Client: Which surface of the target, a bacterial DUF47 domain-containing protein, does this nanobody cover?

Target: MADKNPGWFSKVFEPQTDFYKILIDQATMTLHGLEALECWINDGADERCQTVRDFESKADEIKLDLQKRLVDSFVTPFDREDIYDLSTRLDEIINSAKGTAREIEAFTMNPEDAYMTEMARTLVEGARCLVNSFTTLREKNFSEAEVQASLARKSENRLSKVYRQAMRELFSINDLKKIMRTVEVYRSFVVAAEHIDRVGAKLQHVIVKIS

Starting nanobody: QVQLVESGGALVQPGGSLRLSCAASGFTFSSYSMRWYRQAPGKEREWVAAIFRLGHIPTYEDSVKGRFTISRDDARNTVYLQMNSLKPEDTAVYYCAARSYEVGESRMRLMRTEHWGQGTQVTVSS

The two are predicted to dock like this:
């Protein structure tokens, strides 16, 4: 008690950055971006998809704030490199969603098949599992956090199966320009799913390190 | 029998507010995205706002963003358009539309279903 001075004591008792909350917020904006993409595709993709861009912008702001707080914070709940990597990999997911929207807009495509709808839904399911994994990780429920991370990774497997089925049917049509455009869009879904898998894998790694 | 019935159109002064309603019947409302369009005299019909069936995510045309709010009440089969800070250029007949897609003959082809209301007149006059 005698060692306390106002400056030092105030600095020690200042609220610490809750990096779990920031990661949950970033993952949530990522999920909302994917939900916006799914809904836009389901509605025929007639108009420019501004809502996906809005959520990408919000997620990017959270990522930038997290990076500043990592520089400024003395204490973190787990390795700084892991926090940074999770945030960067989450950013890759929402960037892929924005890229998918841009490709559909650029080709003046209306989604013509249920495979795009099914792949978009699968991305939403995987991203929701990521949000749940971060949330339960913050609650120190490591068992549930691992279950949710595993489910997010399994969504990549399901998307890959849909992709292969879609590609088989796609190559049965006799329109090379349509095939080429559609392949680009299908591949963008695959890329987004791979990013979801990478976040899930990193979460599993973090859970092992801190449980 | 499918019906979409708009109401709430009126004459208002610039800067005023209106709330449009669209009551739906004859289809599974929760399975459809709901959309508002408008058509000014001598102009083509233009999209104003949509609210998607999944997640109830709203989206807006640039000129109304921040002034108009679309919402839906699936329990009452109703979609709303709250219009604030109205301008003379918002003068139009406002139409409600419902849209859904289903798998057609193959998974590579979706069939669009779309229903339209009769419209309600909004006039913004100084």
């Amino acid at each position: 008690m005698a060692d306390k001075n106002p400056g030092w004591f105030s600095k020690v008792f200042e609220p610490q950055t809750d990096f779990y909350k920031i990661l949950i917020d970033q993952a949530t904006m990522t999920l909302h971006g994917l939900e916006a993409l799914e809904c836009w595709i389901n509605d025929g993709a007639d108009e420019r998809c501004q809502t996906v861009r809005d959520f990408e912008s919000k997620a990017d702001e959270i990522k930038l704030d997290l990076q500043k707080r990592l520089v400024d914070s003395f204490v973190t709940p787990f390795d700084r490199e892991d926090i940074y990597d999770l945030s960067t990999r989450l950013d890759e997911i929402i960037n892929s969603a924005k890229g998918t929207a841009r490709e559909i807009e650029a080709f003046t495509m209306n989604p013509e098949d249920a495979y795009m709808t099914e792949m978009a839904r699968t991305l939403v399911e995987g991203a929701r599992c990521l949000v749940n994994s971060f949330t339960t990780l913050r609650e120190k429920n490591f068992s549930e956090a691992e279950v949710q991370a595993s489910l997010a990774r399994k969504s990549e497997n399901r998307l890959s199966k849909v992709y292969r089925q879609a590609m088989r049917e796609l190559f049965s049509i006799n329109d090379l320009k349509k095939i080429m455009r559609t392949v680009e869009v299908y591949r963008s879904f695959v890329v987004a799913a791979e990013h979801i898998d990478r976040v899930g894998a990193k979460l599993q790694h973090v859970i092992v390190k801190i449980s | 029998q499918v019906q979409l019935v708009e109401s709430g159109g009126a004459l208002v002064q610039p800067g005023g507010s209106l709330r449009l309603s669209c009551a739906a019947s004859g289809f599974t409302f929760s399975s459809y995205s709901m959309r508002w369009y408008r058509q000014a005299p001598g102009k083509e019909r233009e999209w104003v706002a949509a609210i998607f069936r999944l997640g109830h995510i709203p989206t807006y045309e640039d000129s109304v963003k921040g002034r108009f709010t679309i919402s839906r009440d699936d329990a009452r089969n109703t979609v709303y358009l709250q219009m604030n800070s109205l301008k003379p250029e918002d003068t139009a007949v406002y139409y409600c539309a419902a849209r859904s897609y289903e798998v057609g003959e193959s998974r590579m082809r979706l069939m669009r279903t779309e229903h339209w209301g009769q419209g309600t007149q909004v006039t913004v006059s100084s």

Consultant: It covers a largely helical, acidic surface. One patch runs from target E35 to D54, and another takes in E112 to E118 along with E169 and L170. Numbering is sequential along each chain, not by an antibody scheme. Every structure and outcome here is computed rather than measured.

Client: With the starting nanobody as the current lead, what does M108→Y do?

Consultant: M108, in CDR3, rests against target D113, Y115, E169 and L170. The variant is expected to be a weaker binder. It has no reliable placement on the target, so its contacts are unknown. A rigid ring may fit poorly where flexible methionine can adapt.

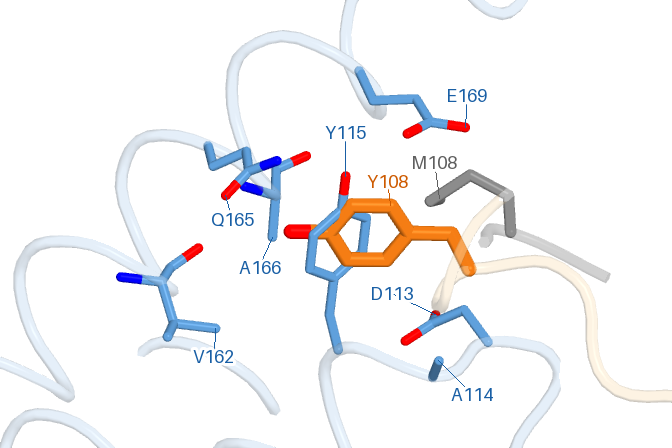
M108→Y overlaid on the earlier pose near target D113, Y115 and E169, with the old side chain gray, the new one orange and target residues blue. These views use one predicted model apiece and draw its polar contacts as dashes; the description keeps to bonds found in a majority of the models.

Client: What about R107→E, next door?

Consultant: R107 forms a salt bridge with target E118, lies against Y115 and shares a backbone hydrogen bond with A114. With glutamate, a weaker binder is expected. The pose is uncertain, but the reversed charge would plausibly repel target E118.

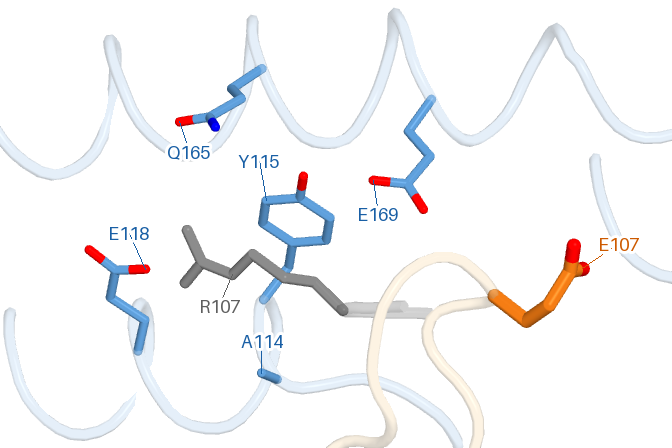
R107→E overlaid on the earlier pose beside target A114, Y115 and E118.

Client: And I57→N in CDR2?

Consultant: I57 sits against target E35 and A36. This variant is also expected to be a weaker binder, and no dependable complex emerges. Polar asparagine probably covers that helix face less well than nonpolar isoleucine.

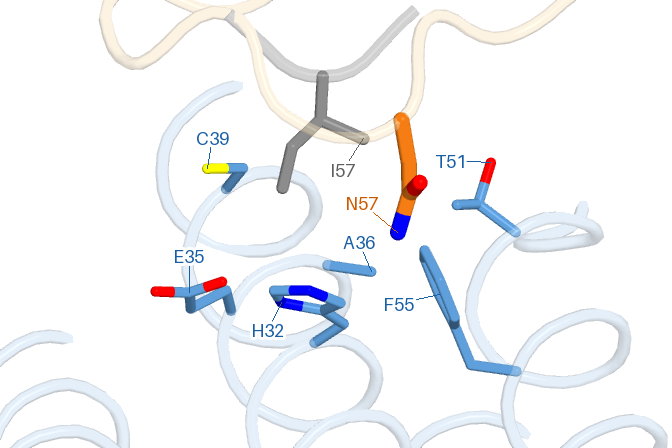
I57→N overlaid on the earlier pose near target E35, A36 and F55.

Client: How does R107→T fare?

Consultant: It replaces the same arginine, which meets target A114, Y115 and E118. The expectation is a weaker binder, without a settled pose. Threonine is neutral, so charge repulsion cannot explain both results at this position. Losing arginine's reach and positive charge could.

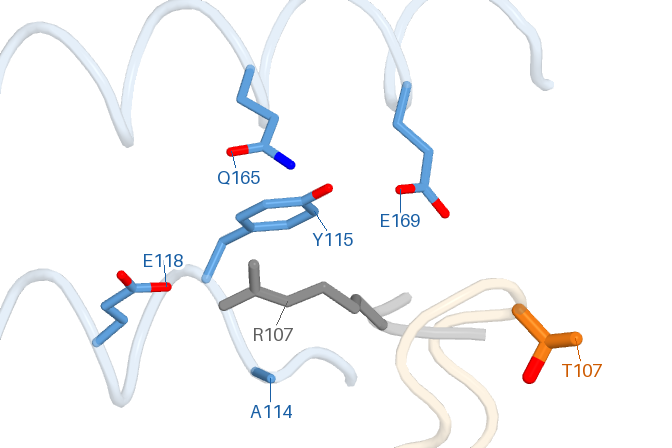
R107→T overlaid on the earlier pose near target Y115 and E118.

Client: What happens with F52→Y?

Consultant: F52, in CDR2, nestles against target C39, W40 and D43. The variant is expected to be a stronger binder and becomes the current lead. Tyrosine keeps the same partners, while binder M108 loses touch with target D113. A hydroxyl may suit the polar surroundings, but the contacts do not explain the gain.

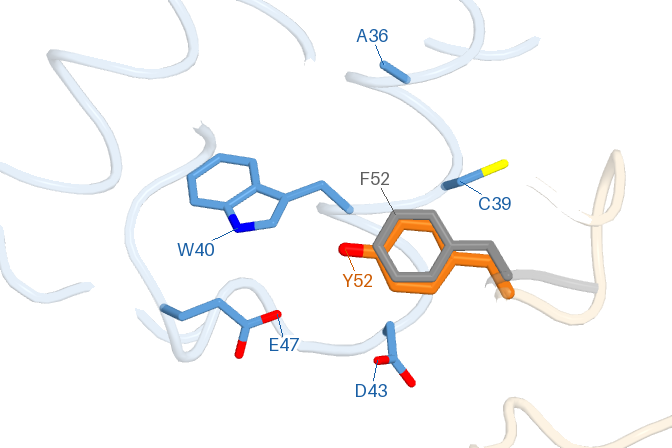
F52→Y among target C39, W40, D43 and E47.

Client: And Y101→H?

Consultant: Y101, in CDR3, lies over target D43 and G44. Histidine is expected to give a stronger binder, so it joins Y52 in the current lead. It stays against target D43 and hydrogen bonds to the backbone of N42, which its smaller ring may be better placed to reach.

Elsewhere, binder Y52 gains a hydrogen bond to target E47, and binder M108 regains target D113. Binder S106 loses a hydrogen bond to target E169, and binder R107 loses some packing against target A114.

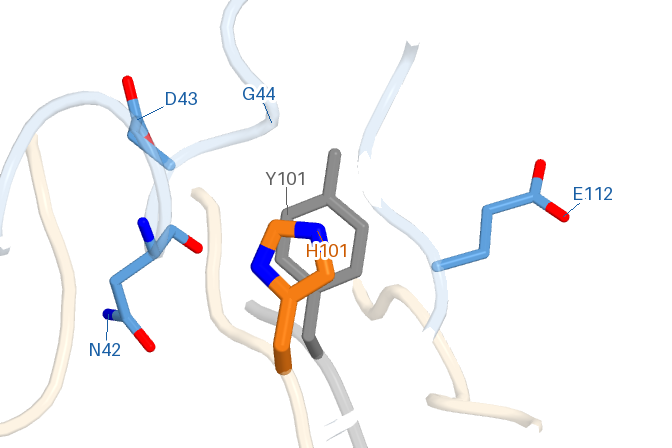
Y101→H beside target N42, D43 and G44.

Client: What if S33→D and R107→M come together?

Consultant: S33, in CDR1, hydrogen bonds to target D43, while binder R107 pairs with target E118. This variant is expected to be a far weaker binder than the current lead. Its placement is unreliable. Aspartate would face another acid, and methionine cannot form a salt bridge, so either or both could be responsible.

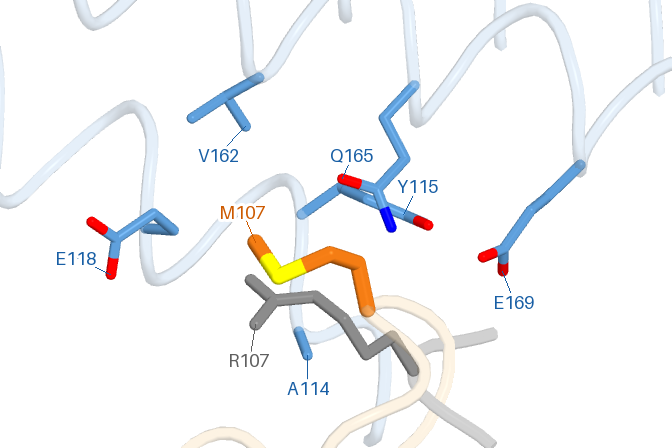
R107→M near target A114, Y115 and E118.

Client: How about Y52→L with P58→R?

Consultant: Both are in CDR2. Y52 touches target C39, W40 and D43 and bonds to E47, whereas P58 only grazes target T51. A much weaker binder is expected, with no trustworthy pose. Leucine gives up the ring and hydroxyl, and replacing proline may loosen the loop, but their effects cannot be separated.

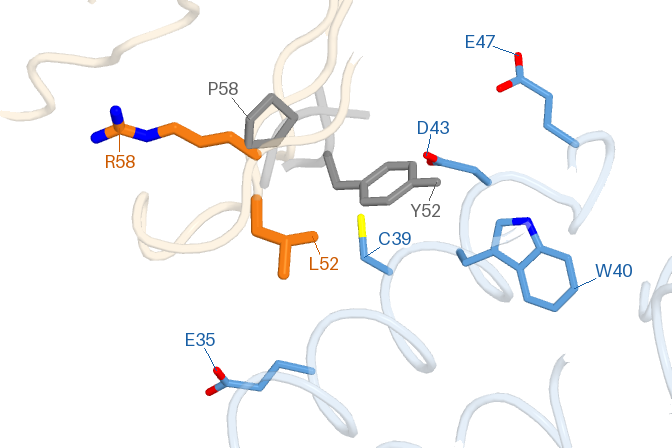
Y52→L and P58→R with target C39, W40, D43 and E47.

Client: What does R35→L do?

Consultant: R35, in CDR1, forms salt bridges with target D43 and E47. This substitution alone is expected to make a far weaker binder. Leucine's contacts cannot be assigned, but a shorter, nonpolar side chain would presumably leave those acids partly buried without their positive partner.

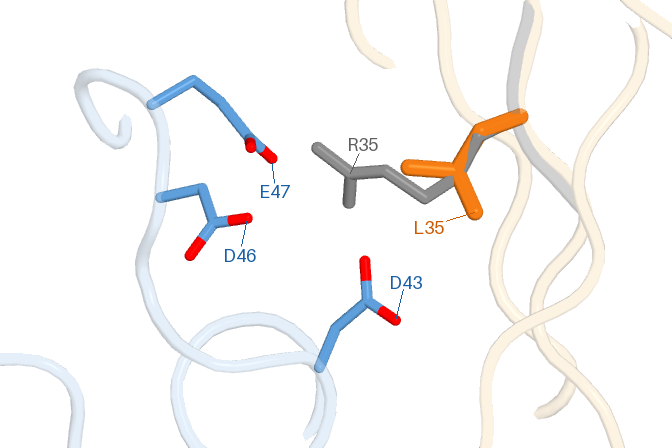
R35→L overlaid on the earlier pose near target D43, D46 and E47.

Client: And R107→G?

Consultant: In the current lead, R107 still engages target A114, Y115 and E118. The glycine variant is expected to be a much weaker binder. G107 makes no lasting contact, and binder M108 comes away from target D113 and L170. This suggests that arginine also helps hold the neighbouring stretch of CDR3 in place.

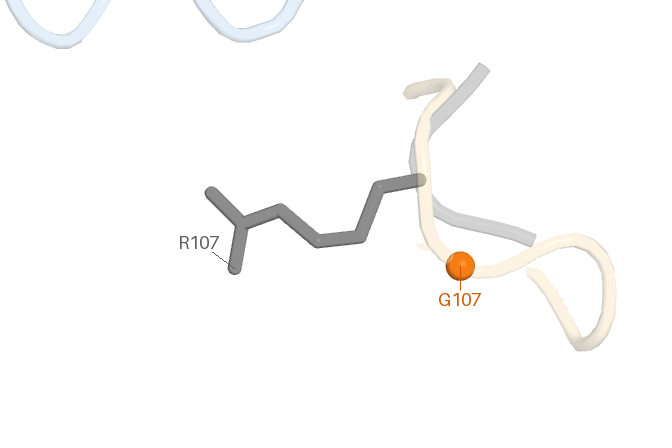
R107→G, with the old binder overlaid on the new pose.

Client: What about I57→M?

Consultant: Isoleucine is still resting on target E35 and A36. With methionine, the nanobody is expected to be a weaker binder. Yet M57 keeps those partners and reaches target H32 and F55, and binder R109 gains a backbone hydrogen bond with target E112. The contacts do not account for the result. Taken with the asparagine variant, it may reflect a preference for a compact, branched, nonpolar side chain.

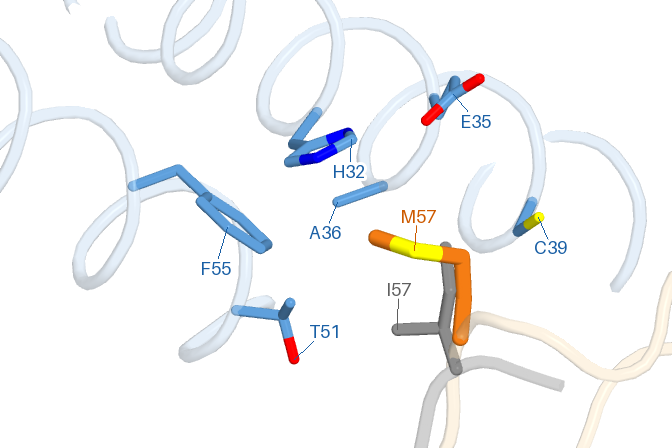
I57→M among target H32, E35, A36 and F55.

Client: How do H101→L and M108→L fare together?

Consultant: H101 bonds to the backbone of target N42 and touches D43, and M108 meets target D113, Y115, E169 and L170. The pair is expected to yield a weaker binder. L101 touches target N42 and D43 without the hydrogen bond, and L108 misses target D113. Binder Y52 loses its bond to target E47, although binder T59 gains one to target T51 and binder R107 settles against target A114. The lost polar contacts may matter, but neither substitution is isolated.

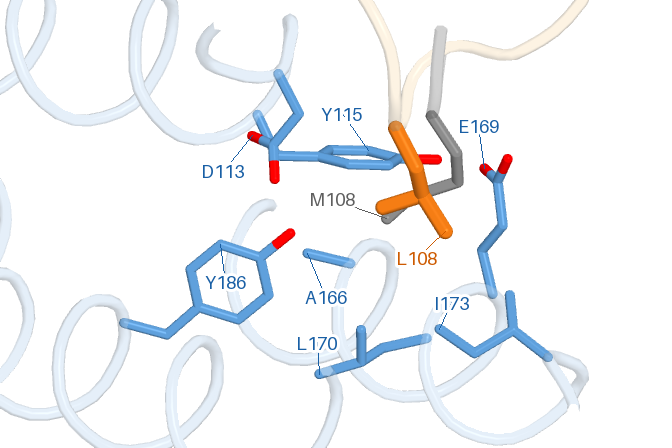
M108→L near target D113, Y115, E169 and L170.

Client: And H101→T with M111→V?

Consultant: H101 has the same contacts with target N42 and D43, while M111, also in CDR3, has no persistent partner on the target. This variant is expected to be a stronger binder, and both substitutions enter the current lead. T101 keeps the hydrogen bond to the backbone of target N42 and now leans on that residue. V111 likewise has no regular target contact.

Binder R112 trades its salt bridge with target D46 for hydrogen bonds to the backbone of I41 and N42 and contact with D43. Binder Y52 loses its bond to target E47. Smaller side chains may let CDR3 settle differently, though neither substitution can be credited alone.

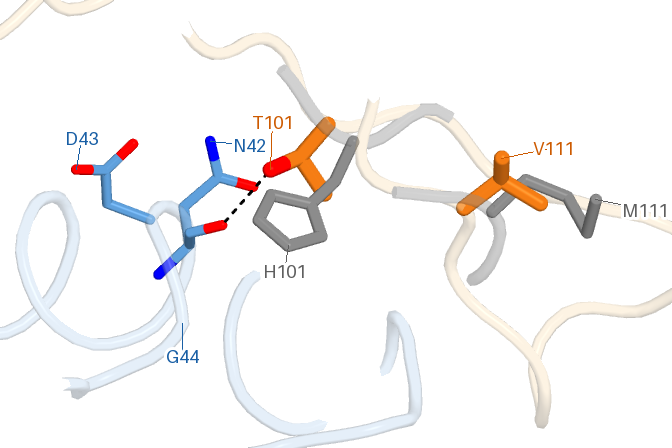
H101→T and M111→V with target N42, D43 and G44.

Client: What comes of T59→H with R112→N?

Consultant: T59, in CDR2, hydrogen bonds to target T51. R112, in CDR3, bonds to the backbone of target I41, N42 and P111 and lies along D43 and G44. The result is expected to be a far weaker binder, with an unresolved pose. Asparagine is probably too short to span both patches, and histidine may crowd target T51. Either could contribute.

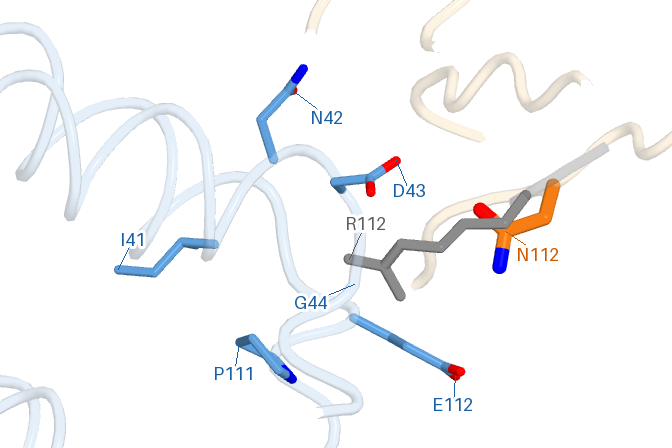
R112→N near target I41, N42, D43 and P111.

Client: And R99→E?

Consultant: R99, in CDR3, forms a salt bridge with target D46, and it both touches target D43 and bonds to its backbone. A much weaker binder is the expectation. No convincing arrangement emerges, plausibly because glutamate brings negative charge into an already acidic cluster.

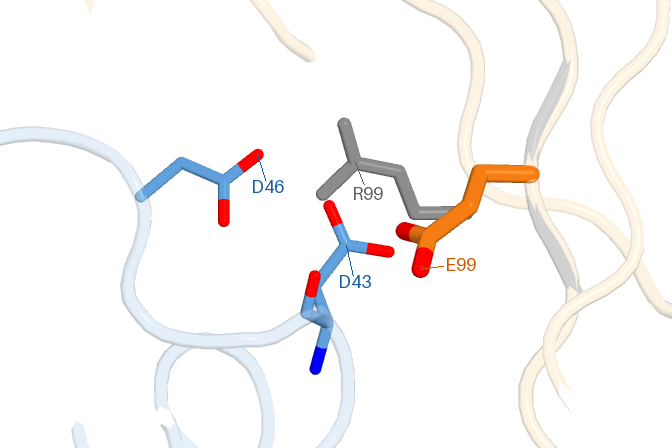
R99→E overlaid on the earlier pose beside target D43 and D46.

Client: Which design comes out best overall?

Consultant: The one carrying F52→Y, Y101→T and M111→V, which is expected to be a far stronger binder than the starting nanobody.

Its sequence: QVQLVESGGALVQPGGSLRLSCAASGFTFSSYSMRWYRQAPGKEREWVAAIYRLGHIPTYEDSVKGRFTISRDDARNTVYLQMNSLKPEDTAVYYCAARSTEVGESRMRLVRTEHWGQGTQVTVSS

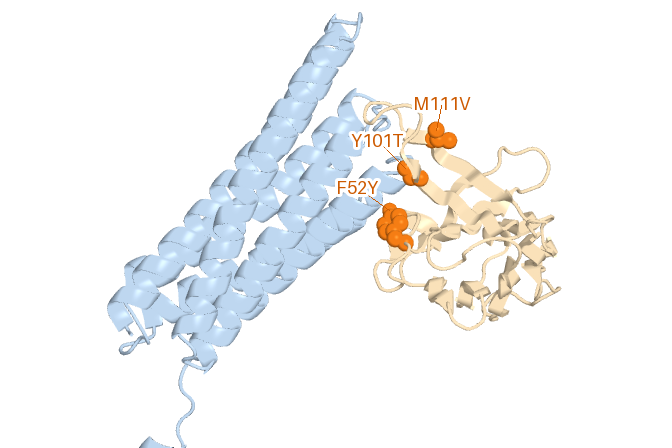
The whole final complex, with the target pale blue, the binder pale orange and the side chains that differ from the start as orange spheres.

Client: So what does this target want from a binder?

Consultant: The predictions favor long, positive side chains facing its acids: binder R35 at target D43 and E47, binder R99 at target D46, and binder R107 at target E118. Single substitutions support each of these. Binder R112 links both patches and binder S33 bonds to target D43, though the evidence for them comes from paired substitutions. Framework W47 and K65 meet target E47 and D54, respectively, but no variant tests them.

For packing, the predictions favor tyrosine at binder position 52, isoleucine at 57 and flexible methionine at 108. At 101 they lean toward a modestly sized polar residue that can hydrogen bond to the backbone of target N42, with threonine doing best in the company of binder V111.

They argue against placing acids opposite the target's acids, shortening or neutralizing the interface arginines, and putting a bulky ring at binder position 108. They also caution against lengthening a side chain just to touch more of the target, as methionine at 57 shows.